Student: What are the target and the starting binder?

Tutor: The target is a bacterial quercetin dioxygenase-like cupin family protein: MTQPTIIRKHLLTATLGARQVTSVEIKEITFDSGQKAGLHLHPCPVTGYIVAGTAIMQIAGQEPLILKTGDAFYEPADTHIIEFSNYSAAEPMTFIAFYLLNGDQELIKML

The binder is a nanobody: EVQLVESGGGLVQAGGSLRLSCVASGITVETAVLAWYRQPPGNERDWVATIIKGKTSEADSVKGRFTVSRDNAKNTLYLQMNSLEPEDTATYYCWDVMRVIWGQGTLVTVSS

Backbone model:
């Protein structure tokens, strides 16, 4: 019986530029059906991964994205996020967010 | 059709103050989501402040020093900048967040 091959699937690359990152904070976040994050921005870059359910995300100036279970996403620092919400009326949506911090930056500014 | 025109930039000594204006046409400042951004020389644009329905939010680096306001009758957004530091040197832009429309920018130079 042959050994199984390690599968390395690329999900995304977030280009941070010359930004300094001194810590990473990780949160598991669950939105019940119909829950939404209002207009916001992050002082720090945020990457994430959809663990369960389906989200909709819209960065200002971009088309809305439907994020399915297994998708990764990136919210650049200092960028207005018009929409991030649970896309389903029937199921919860859970994602992991990785906040790439420089010093004592806030995680999110609700607008 | 839609335009945002910034003015009020210039040369100022550290510790000084300036008031920037952003005159809008083709949109209504009272109902729009408007923001100030700045681009320091050789750097990317940084968020400065956002106003929506009278609520203002400011970046930590300018909080307490910069104040956003508007004059609905003149359809104008303002940025009052106090206690200016050399690090505040940048081209300042007015931006309509929802329409993704930028002004032309106004240069602020803070000398030490």
């Amino acid at each position: 019986m042959t050994q199984p091959t390690i599968i390395r699937k690329h999900l995304l690359t977030a280009t941070l530029g010359a930004r300094q990152v001194t810590s990473v904070e990780i949160k598991e976040i669950t939105f019940d059906s119909g829950q939404k994050a209002g207009l916001h921005l992050h002082p720090c870059p945020v990457t994430g991964y959809i663990v369960a359910g389906t989200a909709i995300m819209q960065i200002a100036g971009q088309e809305p994205l439907i994020l399915k279970t297994g998708d990764a996403f990136y919210e650049p620092a200092d960028t207005h996020i018009i929409e991030f919400s649970n896309y389903s009326a029937a199921e919860p949506m859970t994602f992991i967010a990785f906040y790439l911090l420089n010093g004592d930056q806030e995680l999110i500014k609700m607008l | 059709e839609v335009q945002l025109v910034e003015s009020g930039g210039g040369l100022v000594q550290a510790g000084g103050s300036l008031r920037l204006s952003c005159v809008a046409s083709g949109i209504t400042v009272e109902t729009a989501v408007l923001a100030w951004y700045r681009q320091p020389p050789g750097n990317e644009r940084d968020w400065v402040a956002t106003i929506i329905k009278g609520k203002t939010s400011e970046a930590d680096s300018v909080k307490g020093r910069f104040t956003v306001s508007r004059d609905n009758a003149k359809n104008t957004l303002y940025l009052q900048m106090n206690s200016l530091e050399p690090e505040d040197t940048a081209t300042y832009y007015c931006w309509d967040v929802m329409r993704v429309i930028w002004g032309q920018g106004t240069l602020v130079t803070v000398s030490s």

Numbering runs sequentially along each chain, without an antibody scheme. All structures and outcomes here are computed predictions, not assay results.

Student: Where does the nanobody sit?

Tutor: Mostly on target loops. Binder Tyr37 and Thr50 hydrogen-bond to target His80, while Trp95 and Val97 lie against it. Binder Trp47 covers target Leu41, Asp78 and Lys109, and that lysine forms a salt bridge with binder Asp60. This design is our first parent.

Student: What do Ala35→Thr, Thr50→Lys and Lys55→Tyr do together?

Tutor: Computed binding drops sharply. In the parent, Ala35 grazes target His80, Lys55 grazes target Met110 and Leu111, and Thr50 links His80 and Leu111. A long, charged lysine may not fit there, but the mutant has no reliable placement, so its contacts are unknown.

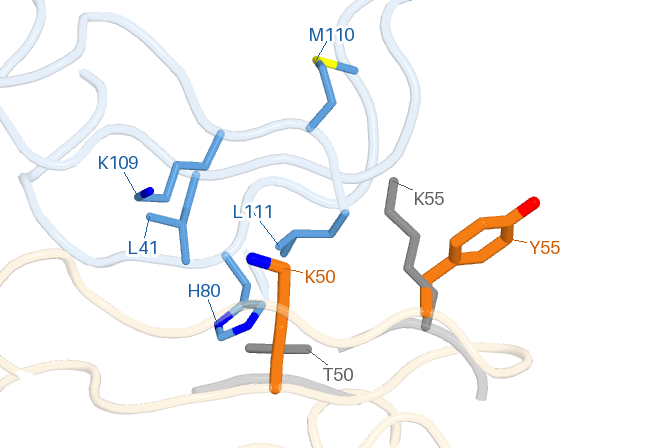
Thr50→Lys and Lys55→Tyr on the parent's pose near target His80, Met110 and Leu111, with old side chains gray, new ones orange and target residues blue. Dashes in these pictures mark polar contacts in a single prediction; some don't hold up in repeat predictions, and the text doesn't count them.

Student: And Ile52→Pro, Ser57→Met and Glu58→Ile, in CDR2?

Tutor: That mutant is predicted to bind more weakly, and its position is uncertain. Ile52 and Ser57 lightly touch target Leu111 in the parent, and Glu58 makes a backbone hydrogen bond to target Lys109. Proline might distort this stretch, though the changes cannot be separated.

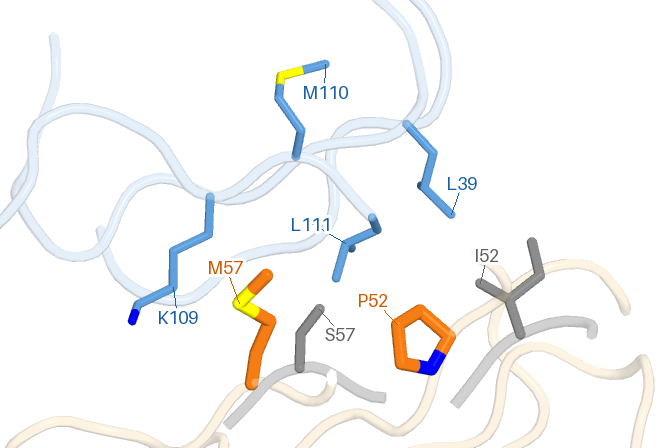
Ser57→Met and Ile52→Pro near target Leu39, Lys109, Met110 and Leu111.

Student: What about Thr50→Pro alone?

Tutor: The calculation strongly disfavors it and finds no convincing pose. Proline lacks threonine's hydroxyl and constrains the backbone, so it probably sacrifices the hydrogen bond to target His80.

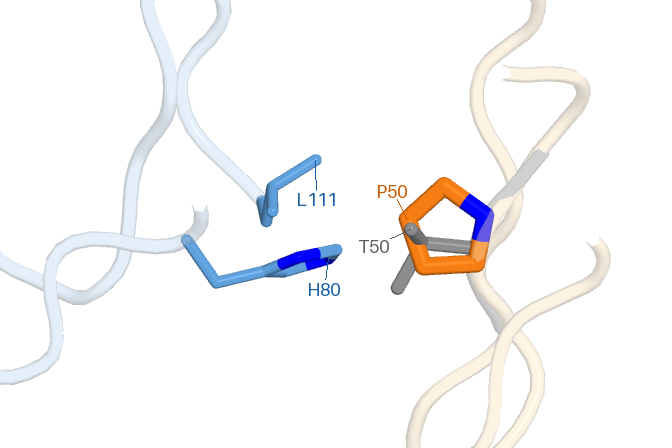
Thr50→Pro on the parent's pose, beside target His80 and Leu111.

Student: In CDR3, how do Val97→Met and Met98→Trp fare?

Tutor: They are predicted to be very harmful. The original residues rest on target His80 and Ile82, respectively. Both replacements are larger, so crowding is plausible, but the modelled complex is too uncertain to show it.

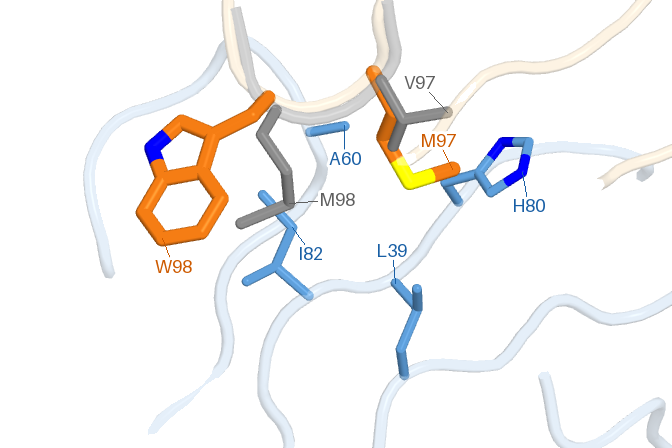
Val97→Met and Met98→Trp on the parent's pose, near target His80 and Ile82.

Student: Suppose we combine Ala35→Ser, Ile52→Pro and Trp95→Tyr?

Tutor: Computed binding falls steeply, without a dependable pose. Trp95 spans target Ala60 and His80, and tyrosine's smaller ring may cover them less well. The proline, or the added hydroxyl near His80, could also contribute.

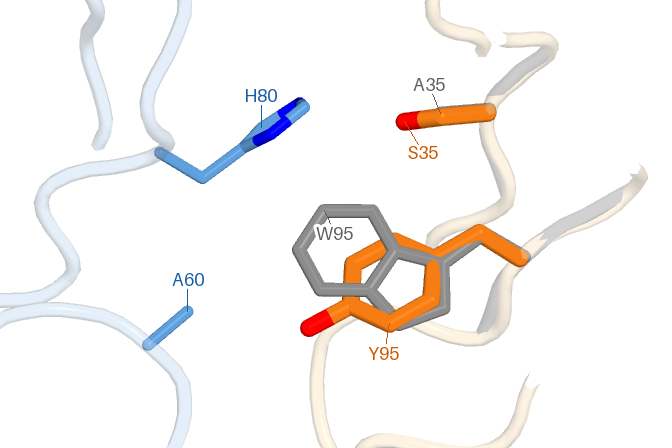
Trp95→Tyr and Ala35→Ser on the parent's pose, near target Ala60 and His80.

Student: And Ala35→Leu, Ser57→Gln and Met98→Ile?

Tutor: Much weaker binding is predicted, with the placement unresolved. Leucine adds bulk near target His80, glutamine brings a longer polar group toward target Leu111, and isoleucine replaces a flexible contact with target Ile82. Any might be responsible.

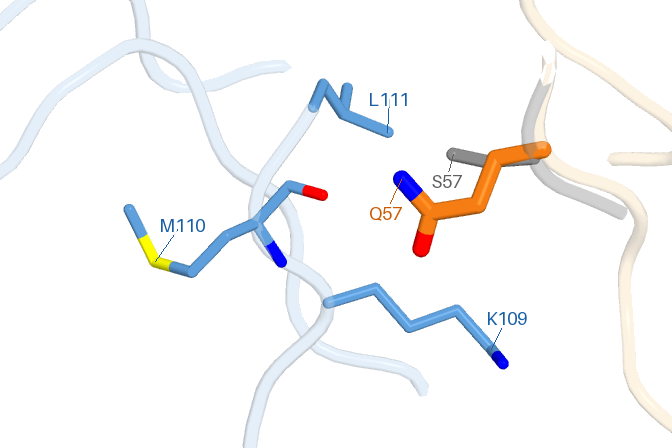
Ser57→Gln on the parent's pose, near target Lys109, Met110 and Leu111.

Student: What happens with Val33→Ile and Val100→Ile?

Tutor: The pair is disfavored by the calculation. Val33 in CDR1 meets target Leu39, and Val100 in CDR3 meets target Gly61. Perhaps one spot lacks room for an extra carbon, but no trustworthy pose says which.

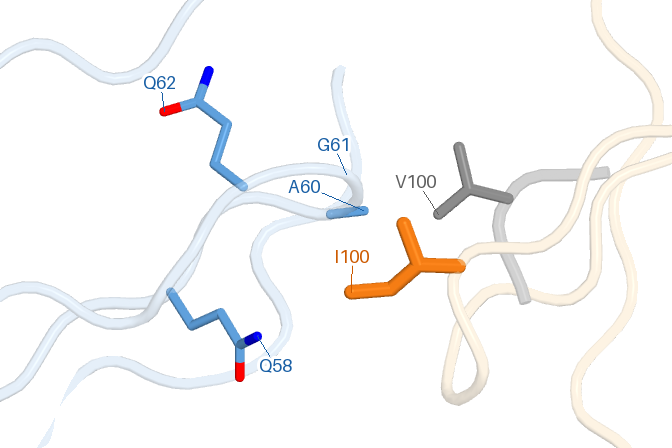
Val100→Ile near target Ala60, Gly61 and Gln62.

Student: How about Ala35→Ser, Lys55→Pro and Val100→Ala?

Tutor: This set is predicted to be very harmful, and docking becomes uncertain. Alanine offers target Gly61 less surface, proline could bend CDR2 near target Leu111, and serine again adds polarity near target His80.

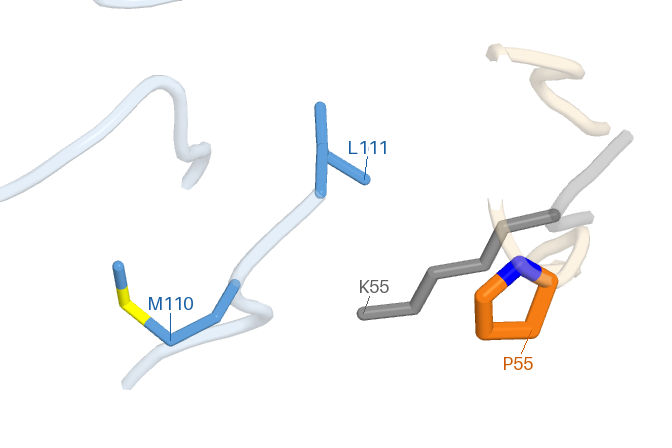
Lys55→Pro on the parent's pose, beside target Met110 and Leu111.

Student: And Ala35→Val, Ser57→Pro and Val100→Ile?

Tutor: Computed binding goes far down, again without a credible pose. The branched replacements may crowd target His80 and Gly61, while proline could disturb the neighboring backbone bond from binder Glu58 to target Lys109.

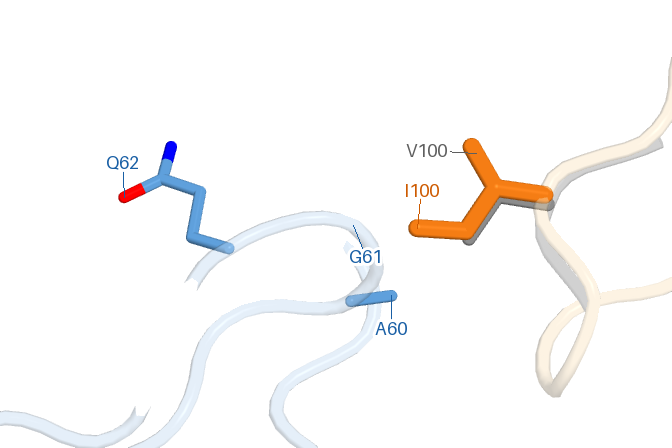
Val100→Ile on the parent's pose, near target Ala60, Gly61 and Gln62.

Student: What do Val29→Ile and Ser57→Val do?

Tutor: This mutant is predicted to bind more tightly and becomes the parent. Ser57 only brushed target Met110 and Leu111, whereas valine sits against Lys109 and Leu111. Binder Ile52 and Lys55 also settle onto Leu111. The gain comes despite binder Tyr37 losing its hydrogen bond to the target Asp78 backbone, and binder Lys63 approaching the like-charged Lys109. Position 29 makes no lasting contact either way, so nonpolar packing at 57 is the likelier cause, though it is not isolated.

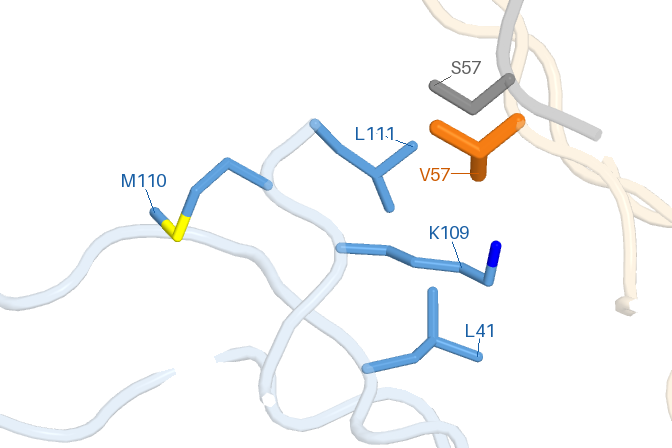
Ser57→Val near target Leu41, Lys109, Met110 and Leu111.

Student: From that parent, what about Thr50→Asp?

Tutor: It is strongly disfavored by the calculation, with no secure pose. Aspartate can accept hydrogen bonds, but would put a charge between target His80 and the greasy Leu111. Considering proline too, this position seems to need threonine's mix of hydroxyl and nonpolar surface.

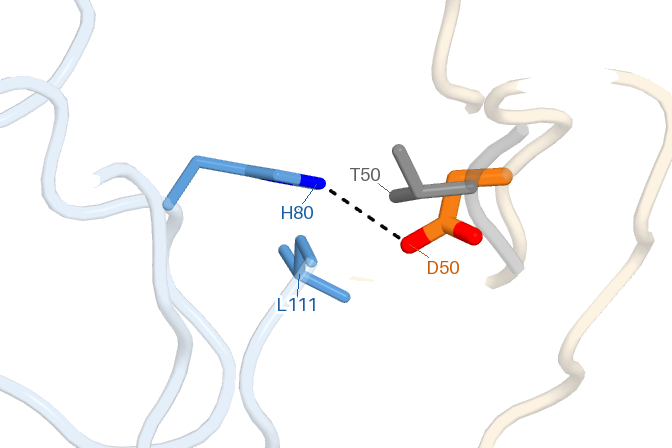
Thr50→Asp beside target His80 and Leu111.

Student: And Ala35→Tyr, Ile52→Leu and Val100→Asn?

Tutor: Far weaker binding is predicted, and the pose is doubtful. Leucine reshapes the contact with target Leu111, and asparagine alters the one with target Gly61. I suspect the large ring near target His80, but Ala35 never changes alone.

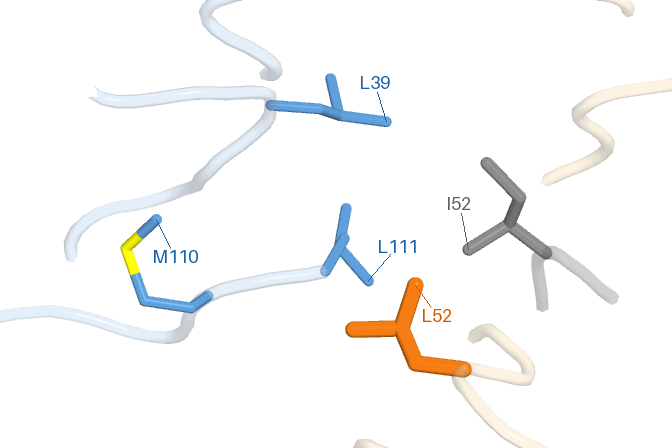
Ile52→Leu on the parent's pose, near target Leu39, Met110 and Leu111.

Student: What does Val97→Tyr do by itself?

Tutor: Computed binding goes down sharply, leaving no reliable placement. Valine fits against target His80, which several other binder side chains surround. As with the earlier mutant carrying methionine here, the space may be too small.

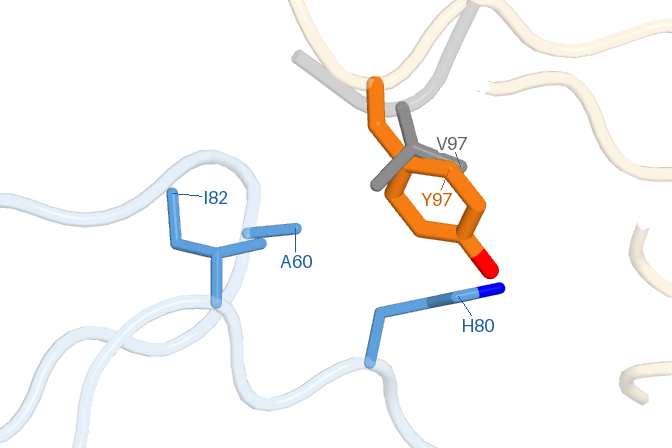
Val97→Tyr on the parent's pose, near target Ala60, His80 and Ile82.

Student: How do Ile29→Leu, Gly54→Asp and Val100→Thr fare?

Tutor: Together they are predicted to be helpful, and all pass into the new parent. Threonine, close to valine in shape, keeps the contact with target Gly61. Positions 29 and 54 have no persistent target contact before or after, so the contacts don't explain the gain.

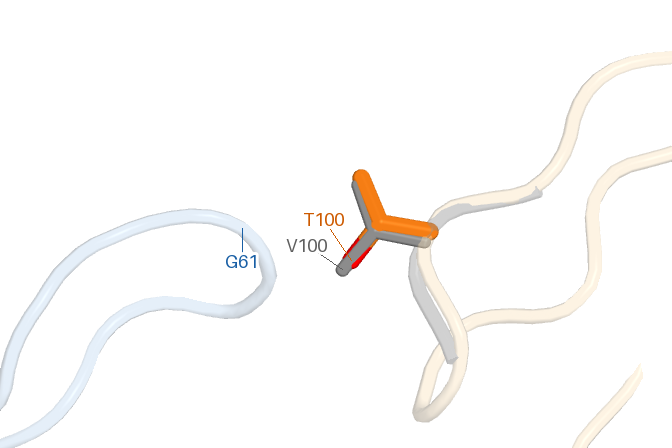
Val100→Thr beside target Gly61.

Student: And Lys55→Asn with Val57→Ser?

Tutor: The calculation strongly disfavors them and cannot place the binder with confidence. Both parent residues lean on target Leu111. Shorter or more polar replacements probably remove nonpolar cover, consistent with the earlier gain when Val57 arrived.

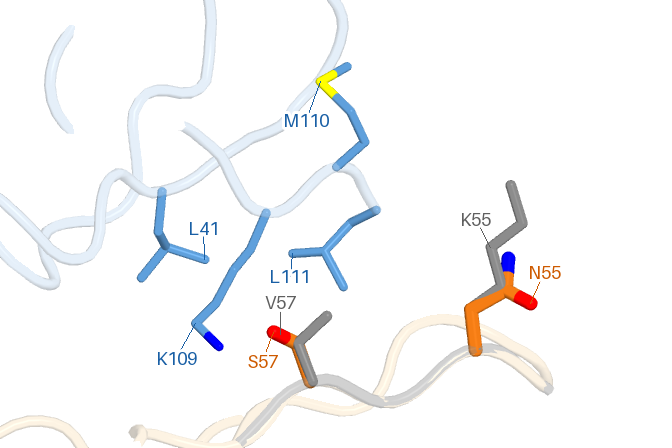
Val57→Ser and Lys55→Asn on the parent's pose, near target Lys109, Met110 and Leu111.

Student: What about Ile52→Tyr?

Tutor: It is predicted to bind much more tightly, giving a new parent. Isoleucine lay against target Leu111, while tyrosine keeps that contact and also reaches target Leu39. This lone change earns the credit, probably because its broad ring spans both leucines.

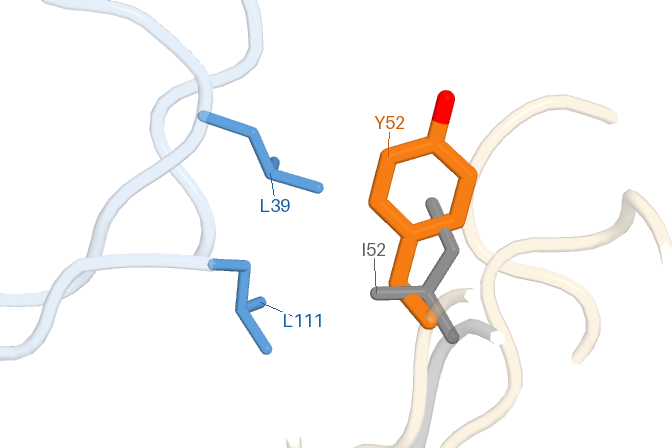
Ile52→Tyr beside target Leu39 and Leu111.

Student: And Val57→Asp with Ala59→Val?

Tutor: Computed binding drops steeply, and the pose is unreliable. Aspartate might seem suited to target Lys109, but it replaces valine's nonpolar contact with that residue and Leu111. Enlarging Ala59, which just skims Lys109, could also hurt.

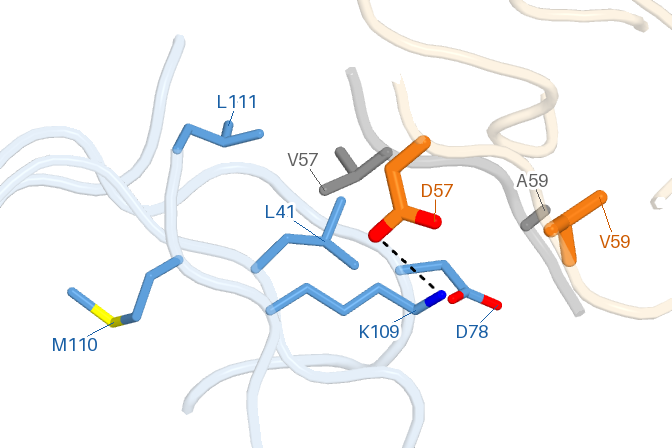
Val57→Asp and Ala59→Val near target Asp78, Lys109 and Leu111.

Student: Which design is best overall?

Tutor: The parent carrying Val29→Leu, Ile52→Tyr, Gly54→Asp, Ser57→Val and Val100→Thr. It is predicted to bind much more tightly than the start, with a confidently modelled interface.

Its sequence is: EVQLVESGGGLVQAGGSLRLSCVASGITLETAVLAWYRQPPGNERDWVATIYKDKTVEADSVKGRFTVSRDNAKNTLYLQMNSLEPEDTATYYCWDVMRTIWGQGTLVTVSS

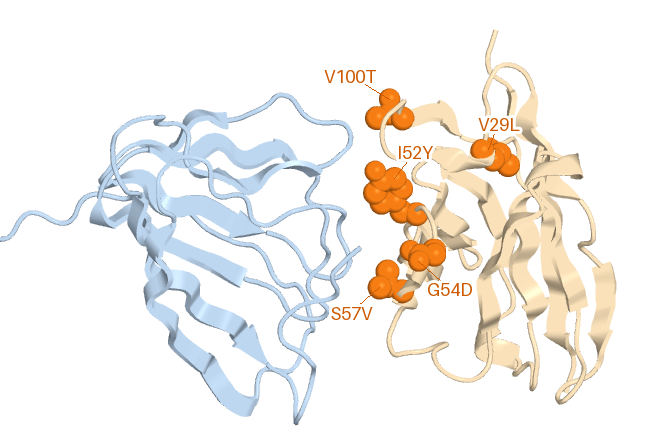
The final complex, with the target pale blue, the binder pale orange and side chains differing from the start as orange spheres.

Student: So what does this target want from a binder?

Tutor: The predictions favor keeping the arrangement around target His80: hydrogen bonds from binder Tyr37 and Thr50, a broad Trp95 and a compact Val97. They favor nonpolar cover for target Leu39 and Leu111, especially an aromatic ring at binder position 52, supported by Val33, Val57 and Lys55's carbon chain.

The best design also has Trp47 on target Leu41, Met98 on target Ile82 and a small Thr100 on target Gly61. Binder Glu58 keeps its backbone bond to target Lys109, while binder Asp60 and Lys63 form salt bridges with target Lys109 and Glu106, respectively.

The predictions disfavor proline or aspartate at binder position 50 and a large ring at 97. Less certainly, since these changes come in combinations, they argue against enlarging Ala35, putting polar residues at 57 or adding prolines elsewhere in CDR2.